Biochemist: The target is a predicted SPINDLY-family O-linked N-acetylglucosamine transferase from Pseudomonadota: MYDSTKKQCVPEKTSQLSDEDKTRYAYHLAKKGEYQAALDLLNTLKNGDTAEAWNYRGYATRKLGRTDEGIGYYQRSIALDPTYAKVREYLGEAWLAKGRPDLAKEQLKTIATLCGHSCEEYRDLQAAIDGHPES

The starting minibinder is: MELTANHKLLAFLIYRHASEAFIEKYAADLKALGISKEQARAGFSKMYDDNEPEILKGFAKFLEALQ

In silico complex, binder last:
Amino acid sequence: MYDSTKKQCVPEKTSQLSDEDKTRYAYHLAKKGEYQAALDLLNTLKNGDTAEAWNYRGYATRKLGRTDEGIGYYQRSIALDPTYAKVREYLGEAWLAKGRPDLAKEQLKTIATLCGHSCEEYRDLQAAIDGHPES
Amino acid sequence: MELTANHKLLAFLIYRHASEAFIEKYAADLKALGISKEQARAGFSKMYDDNEPEILKGFAKFLEALQ
Repeated sequence: MYDSTKKQCVPEKTSQLSDEDKTRYAYHLAKKGEYQAALDLLNTLKNGDTAEAWNYRGYATRKLGRTDEGIGYYQRSIALDPTYAKVREYLGEAWLAKGRPDLAKEQLKTIATLCGHSCEEYRDLQAAIDGHPES
Repeated sequence: MELTANHKLLAFLIYRHASEAFIEKYAADLKALGISKEQARAGFSKMYDDNEPEILKGFAKFLEALQ
């Protein structure tokens, strides 16, 4: 049966949206705590092998508690764009969760070369390393 | 009216498009205030995240007015 409700959830209308728009909305969903919905949307990307898409897959996956899997996605993101400071921040935070502050500090040093010490990514990872990541 | 997932997506996209147009139109004014385009984008994104319920209420009223 086909009807107007299929048009509301219609793959054609969703497929007409750019991968970039889907990726940005997936990040919005993930930041709101809708981690699985973000992953589901990312799975609809036509060309999802992008640094941003892998970063957001890693973020949502890590927040679902699958930290090692999330780290792998972050590393794929970095392979695609080695200058992507935000994913390095998230990877550093994931290394802290695994008890590897040495690896988190390596990401912090790289972030410093990318955007300096005053960018959000540096400040956030530095704070997490310092043990002050309170909400 | 109750918003579908597609309505919420559309509201989000409309907001982001409008904020990008604003940033591009007033880029020189923002720069004069020490605000980069990237900082402005982050600010608009935070404003949406912080106020989404109110934004969606307005969007629902807009859609009702079109009926």

Structural biologist: All structures and binding outcomes here are computer predictions, not measurements.

Biochemist: What does A to F at binder position 5 do?

Structural biologist: Predicted affinity increases, and this candidate becomes the incumbent, the design that further edits build on. The model cannot place the starting binder reliably, but now F5, in the first helix, rests against target Y25 and L29. The ring probably covers a hydrophobic surface that alanine is too small to reach.

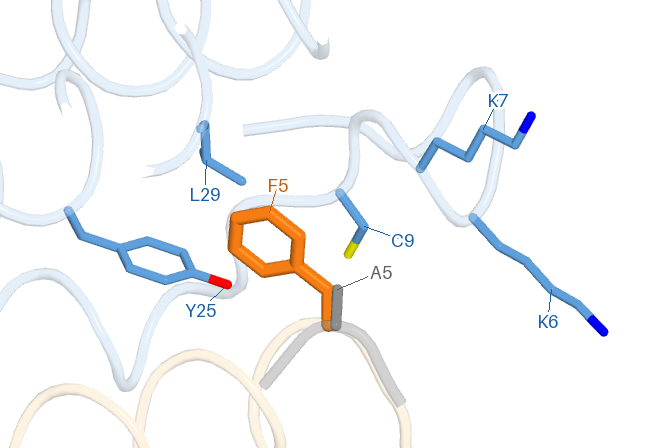
A to F at position 5, with the old side chain gray, the new one orange and target residues, including Y25 and L29, blue. Each close-up shows one of several predicted models, with close polar atoms joined by dashes; the description keeps to bonds found in a majority of the models.

Biochemist: And K to R at position 8?

Structural biologist: It is predicted to be harmless but no help, so K8 stays. Either side chain only grazes target Y25, so exchanging these positive residues changes little.

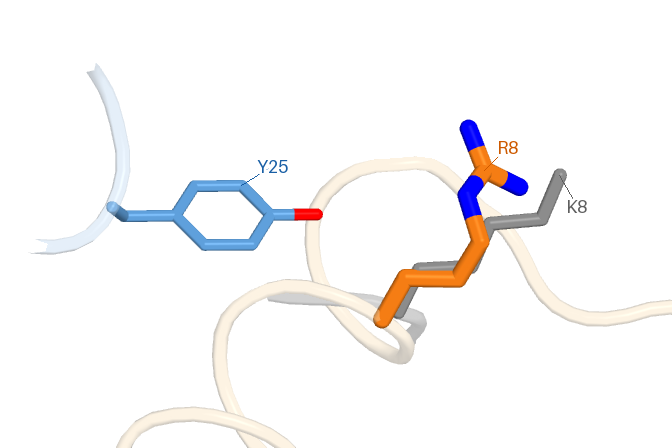
K to R at position 8, beside target Y25.

Biochemist: What about L to M at position 9?

Structural biologist: This candidate is more likely to bind, by the model, and takes over as incumbent. M9 keeps leucine's contacts with target L17 and Y25 and also reaches L41, perhaps because its unbranched chain is longer and more flexible. The gain comes even though binder R16 loses a salt bridge to target E20.

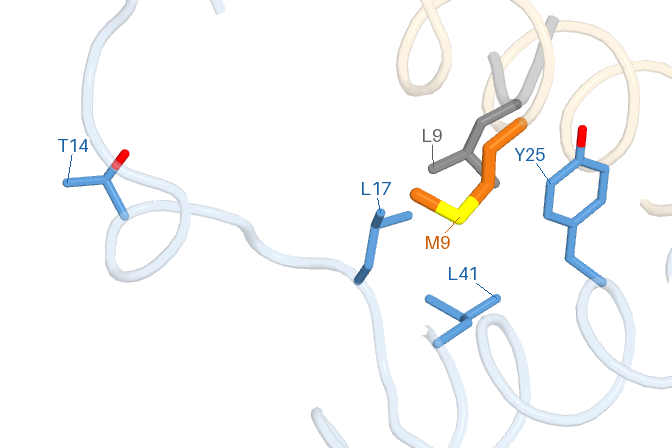
L to M at position 9, among target T14, L17, Y25 and L41.

Biochemist: Suppose we combine K to L at position 8 with F to L at position 12?

Structural biologist: Predicted affinity decreases sharply. In the incumbent, K8 only brushes target Y25, while F12 lies against R24, Y25 and H28; with both leucines, the binder has no dependable placement. Losing the ring seems the likelier cause, but this candidate cannot separate the edits.

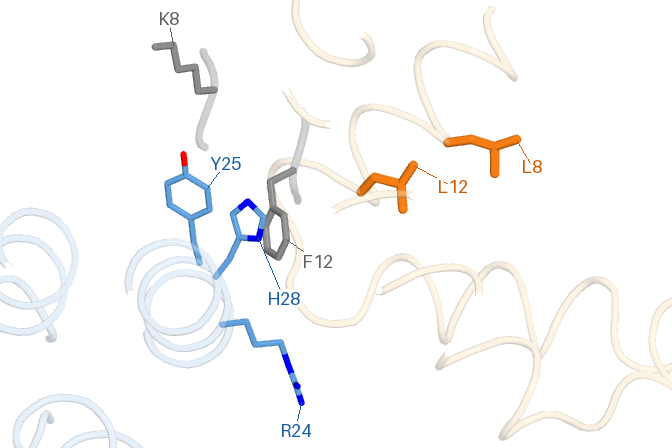
K to L at position 8 and F to L at position 12, overlaid on the earlier pose with target R24, Y25 and H28.

Biochemist: How does E to D at position 52 fare?

Structural biologist: It is predicted to be very harmful. E52, in the binder's second helix, hydrogen-bonds to target H28 and forms a salt bridge with K32. Aspartate keeps the charge, yet the model finds no convincing complex. Being a carbon shorter, it may hold that charge in an unsuitable spot.

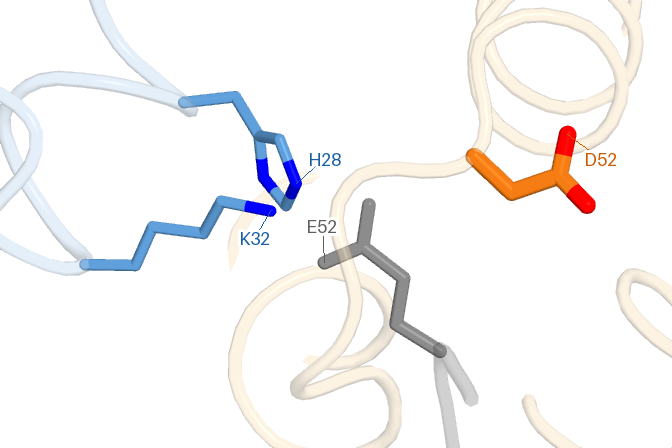
E to D at position 52, overlaid on the earlier pose with target H28 and K32.

Biochemist: What about N to S at position 6 with R to P at position 16?

Structural biologist: The model makes binding far less likely. N6 has no lasting contact, whereas R16 leans on target R24 despite their like charges, and the edited binder cannot be placed with confidence. Proline tends to disrupt helices, which makes it the suspect, though the pair alone cannot establish that.

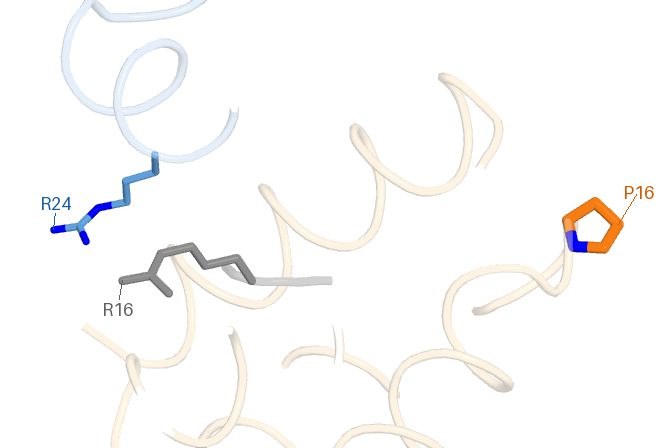
R to P at position 16, overlaid on the earlier pose with target R24.

Biochemist: And F to H at position 12?

Structural biologist: Predicted affinity decreases. Histidine still meets target Y25 and H28 but loses phenylalanine's contact with R24. A smaller, more polar ring apparently covers this stretch of target helix less well.

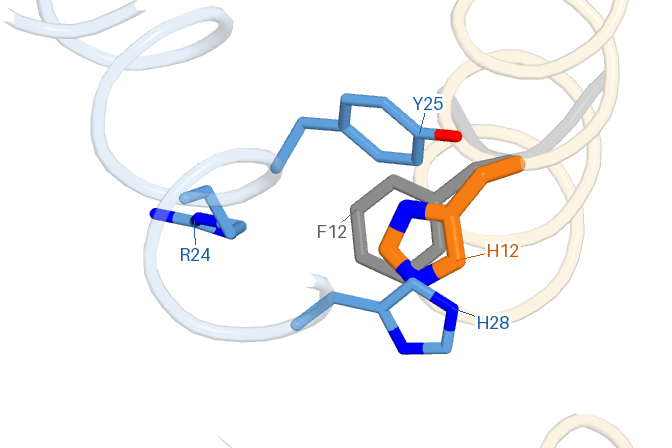
F to H at position 12, with target R24, Y25 and H28.

Biochemist: What happens with E to L at position 52?

Structural biologist: That edit is predicted to be harmful. Leucine gives up the hydrogen bond to target H28 and the salt bridge to K32, making no stable contact of its own. Binder D49 picks up a salt bridge to K32, which may cushion the loss, but the contacts don't settle why leucine costs less than aspartate.

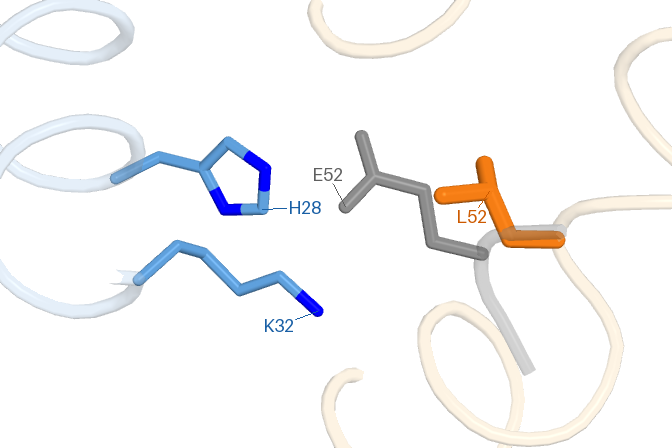
E to L at position 52, with target H28 and K32.

Biochemist: How about F to W at position 5?

Structural biologist: There is a large decrease in predicted affinity. Phenylalanine fits against target Y25 and L29, while tryptophan leaves the binding arrangement uncertain. Since alanine also does poorly, I infer a site that wants a substantial hydrophobic group but has limited room.

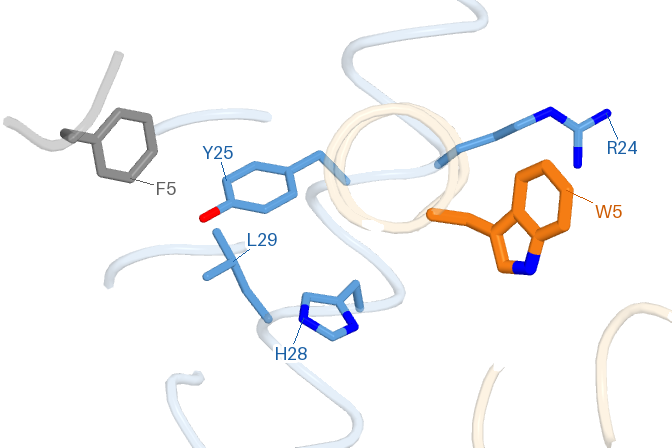
F to W at position 5, overlaid on the earlier pose with target R24, Y25, H28 and L29.

Biochemist: And R to P at position 16 by itself?

Structural biologist: It is predicted to be very harmful, even without the edit at position 6. Where R16 lay against target R24, no reliable complex remains. Proline lacks the backbone hydrogen needed for helical hydrogen bonding, so it plausibly distorts the helix carrying F5, M9 and F12.

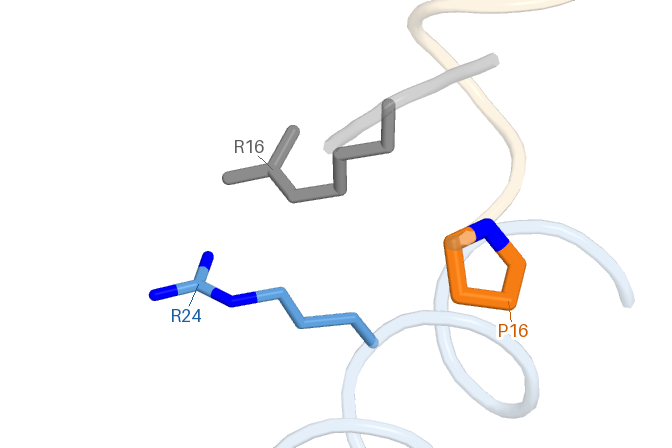
R to P at position 16, superimposed on the earlier pose beside target R24.

Biochemist: What of L to T at position 13 together with D to N at position 49?

Structural biologist: Predicted affinity increases, and both edits enter the incumbent. T13 touches target L17 and D21 as leucine did, and a smaller, partly polar residue may suit that mixed surface. On the second helix, N49 keeps the hydrogen bond to target H28 but gives up aspartate's salt bridge to K31. Elsewhere, binder F5 now reaches target L41, and binder H17 settles against target D21. That suggests a snugger fit, though neither edit can be credited alone.

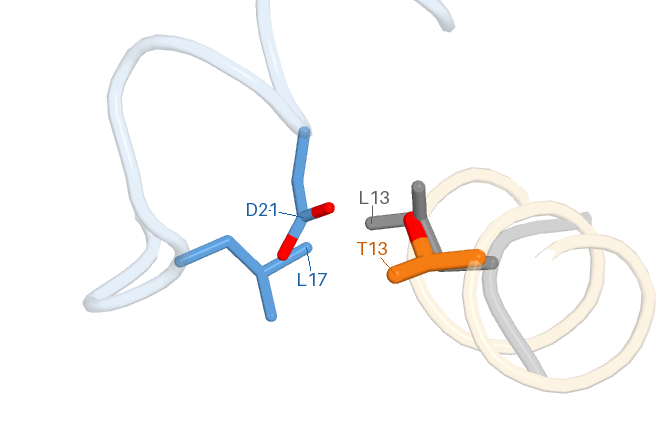
L to T at position 13, with target L17 and D21.

Biochemist: Take N to E at position 6 with L to A at position 33. What changes?

Structural biologist: Predicted affinity is about the same, so the incumbent stands. N6 only skims target T14, E6 makes no persistent contact, and neither residue at position 33 engages the target. Both positions look peripheral to the interface.

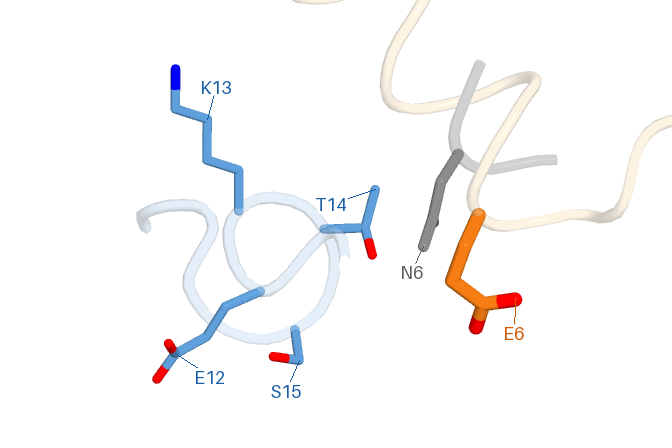
N to E at position 6, near target E12, K13, T14 and S15.

Biochemist: And D to E at position 29?

Structural biologist: The model rates it harmless, with no gain, and it isn't kept. Neither acid holds a contact with the target, so the extra length presumably has nothing to act on.

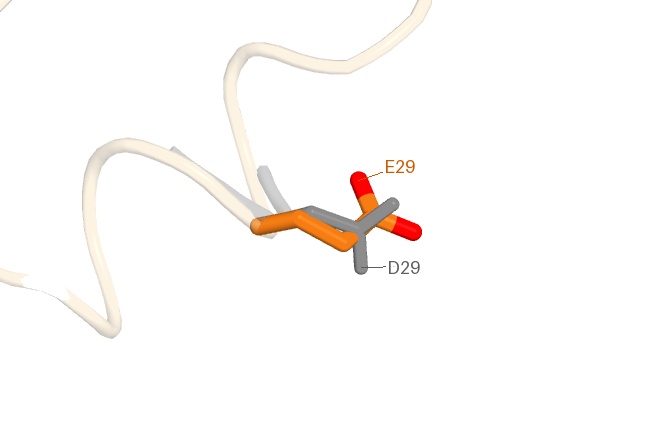
D to E at position 29, with no target residue near enough to draw.

Biochemist: What does F to D at position 12 do?

Structural biologist: Binding becomes much less likely, by the model. Aspartate retains contact with target Y25 but loses R24 and H28. Although R24 is positive, no salt bridge appears, and a charge is probably costly where the ring used to lie.

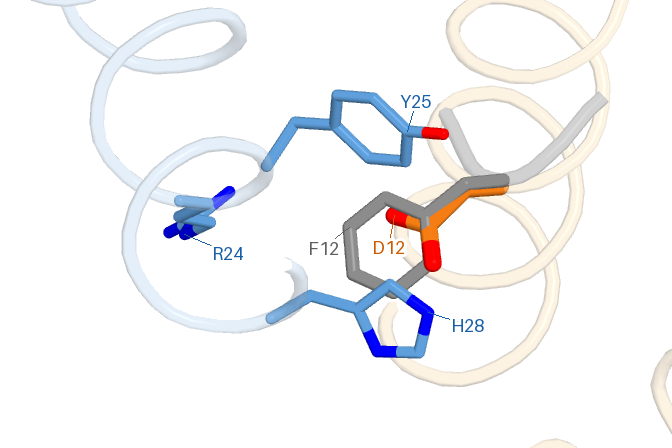
F to D at position 12, with target R24, Y25 and H28.

Biochemist: And F to S at position 12?

Structural biologist: Predicted affinity decreases, though less steeply than with aspartate. Serine likewise touches only target Y25. The matching contacts suggest that losing the ring carries one penalty and adding a negative charge another.

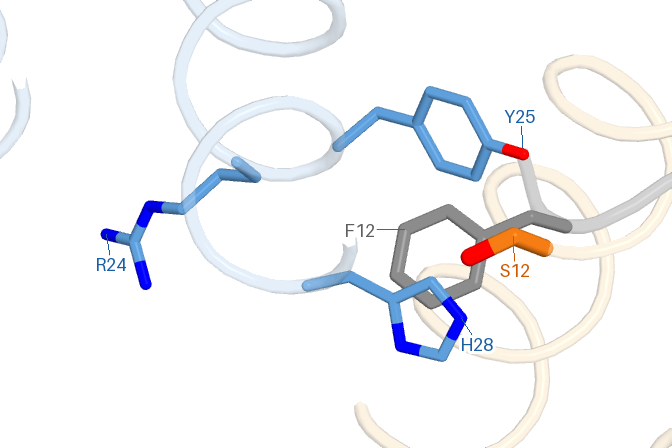
F to S at position 12, with target R24, Y25 and H28.

Biochemist: How about T to Y at position 13 with E to Q at position 52?

Structural biologist: Together they are predicted to be very harmful. The incumbent has T13 against target L17 and D21, and E52 bonded to H28 and K32; this candidate has no trustworthy placement. Tyrosine may crowd its site, and glutamine cannot form a salt bridge, but either or both could be responsible.

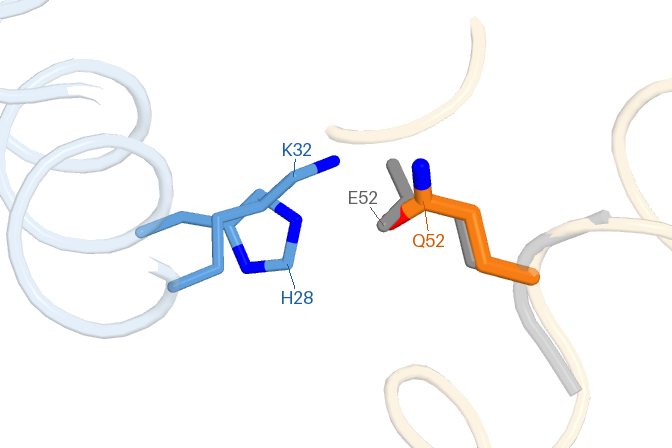
E to Q at position 52, overlaid on the earlier pose with target H28 and K32.

Biochemist: Which design comes out best overall?

Structural biologist: The incumbent carrying F5, M9, T13 and N49. Its interface is confidently modelled, and its predicted affinity is far above the starting design's: MELTFNHKMLAFTIYRHASEAFIEKYAADLKALGISKEQARAGFSKMYNDNEPEILKGFAKFLEALQ

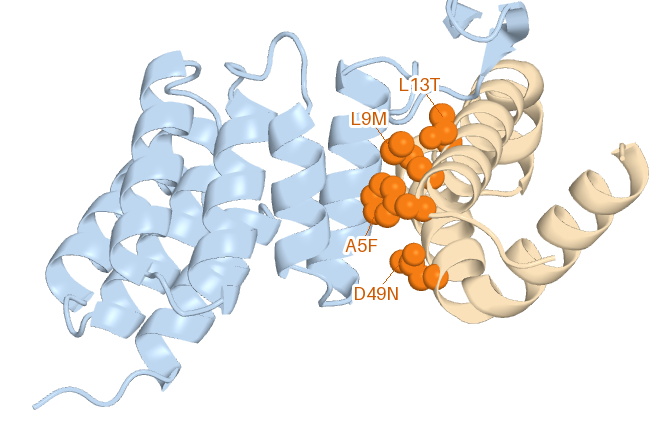
The final complex, with the target pale blue, the binder pale orange and side chains that differ from the start as orange spheres.

Biochemist: So what does this target want from a binder?

Structural biologist: The predictions favor a hydrophobic face on the first helix, gathered around target Y25. That means phenylalanine at position 5 reaching L29 and L41, methionine at 9 reaching L17 and L41, and phenylalanine at 12 spanning R24 to H28. Farther along, binder T13 and H17 meet target D21, the histidine through a hydrogen bond.

On the second helix, they favor glutamate at 52 for target H28 and K32, while binder Y48 rests on H28 and N49 hydrogen-bonds to it. T13 and N49 are supported only as a pair.

They disfavor alanine or tryptophan at 5, smaller polar or acidic residues at 12, proline at 16, and aspartate or leucine at 52.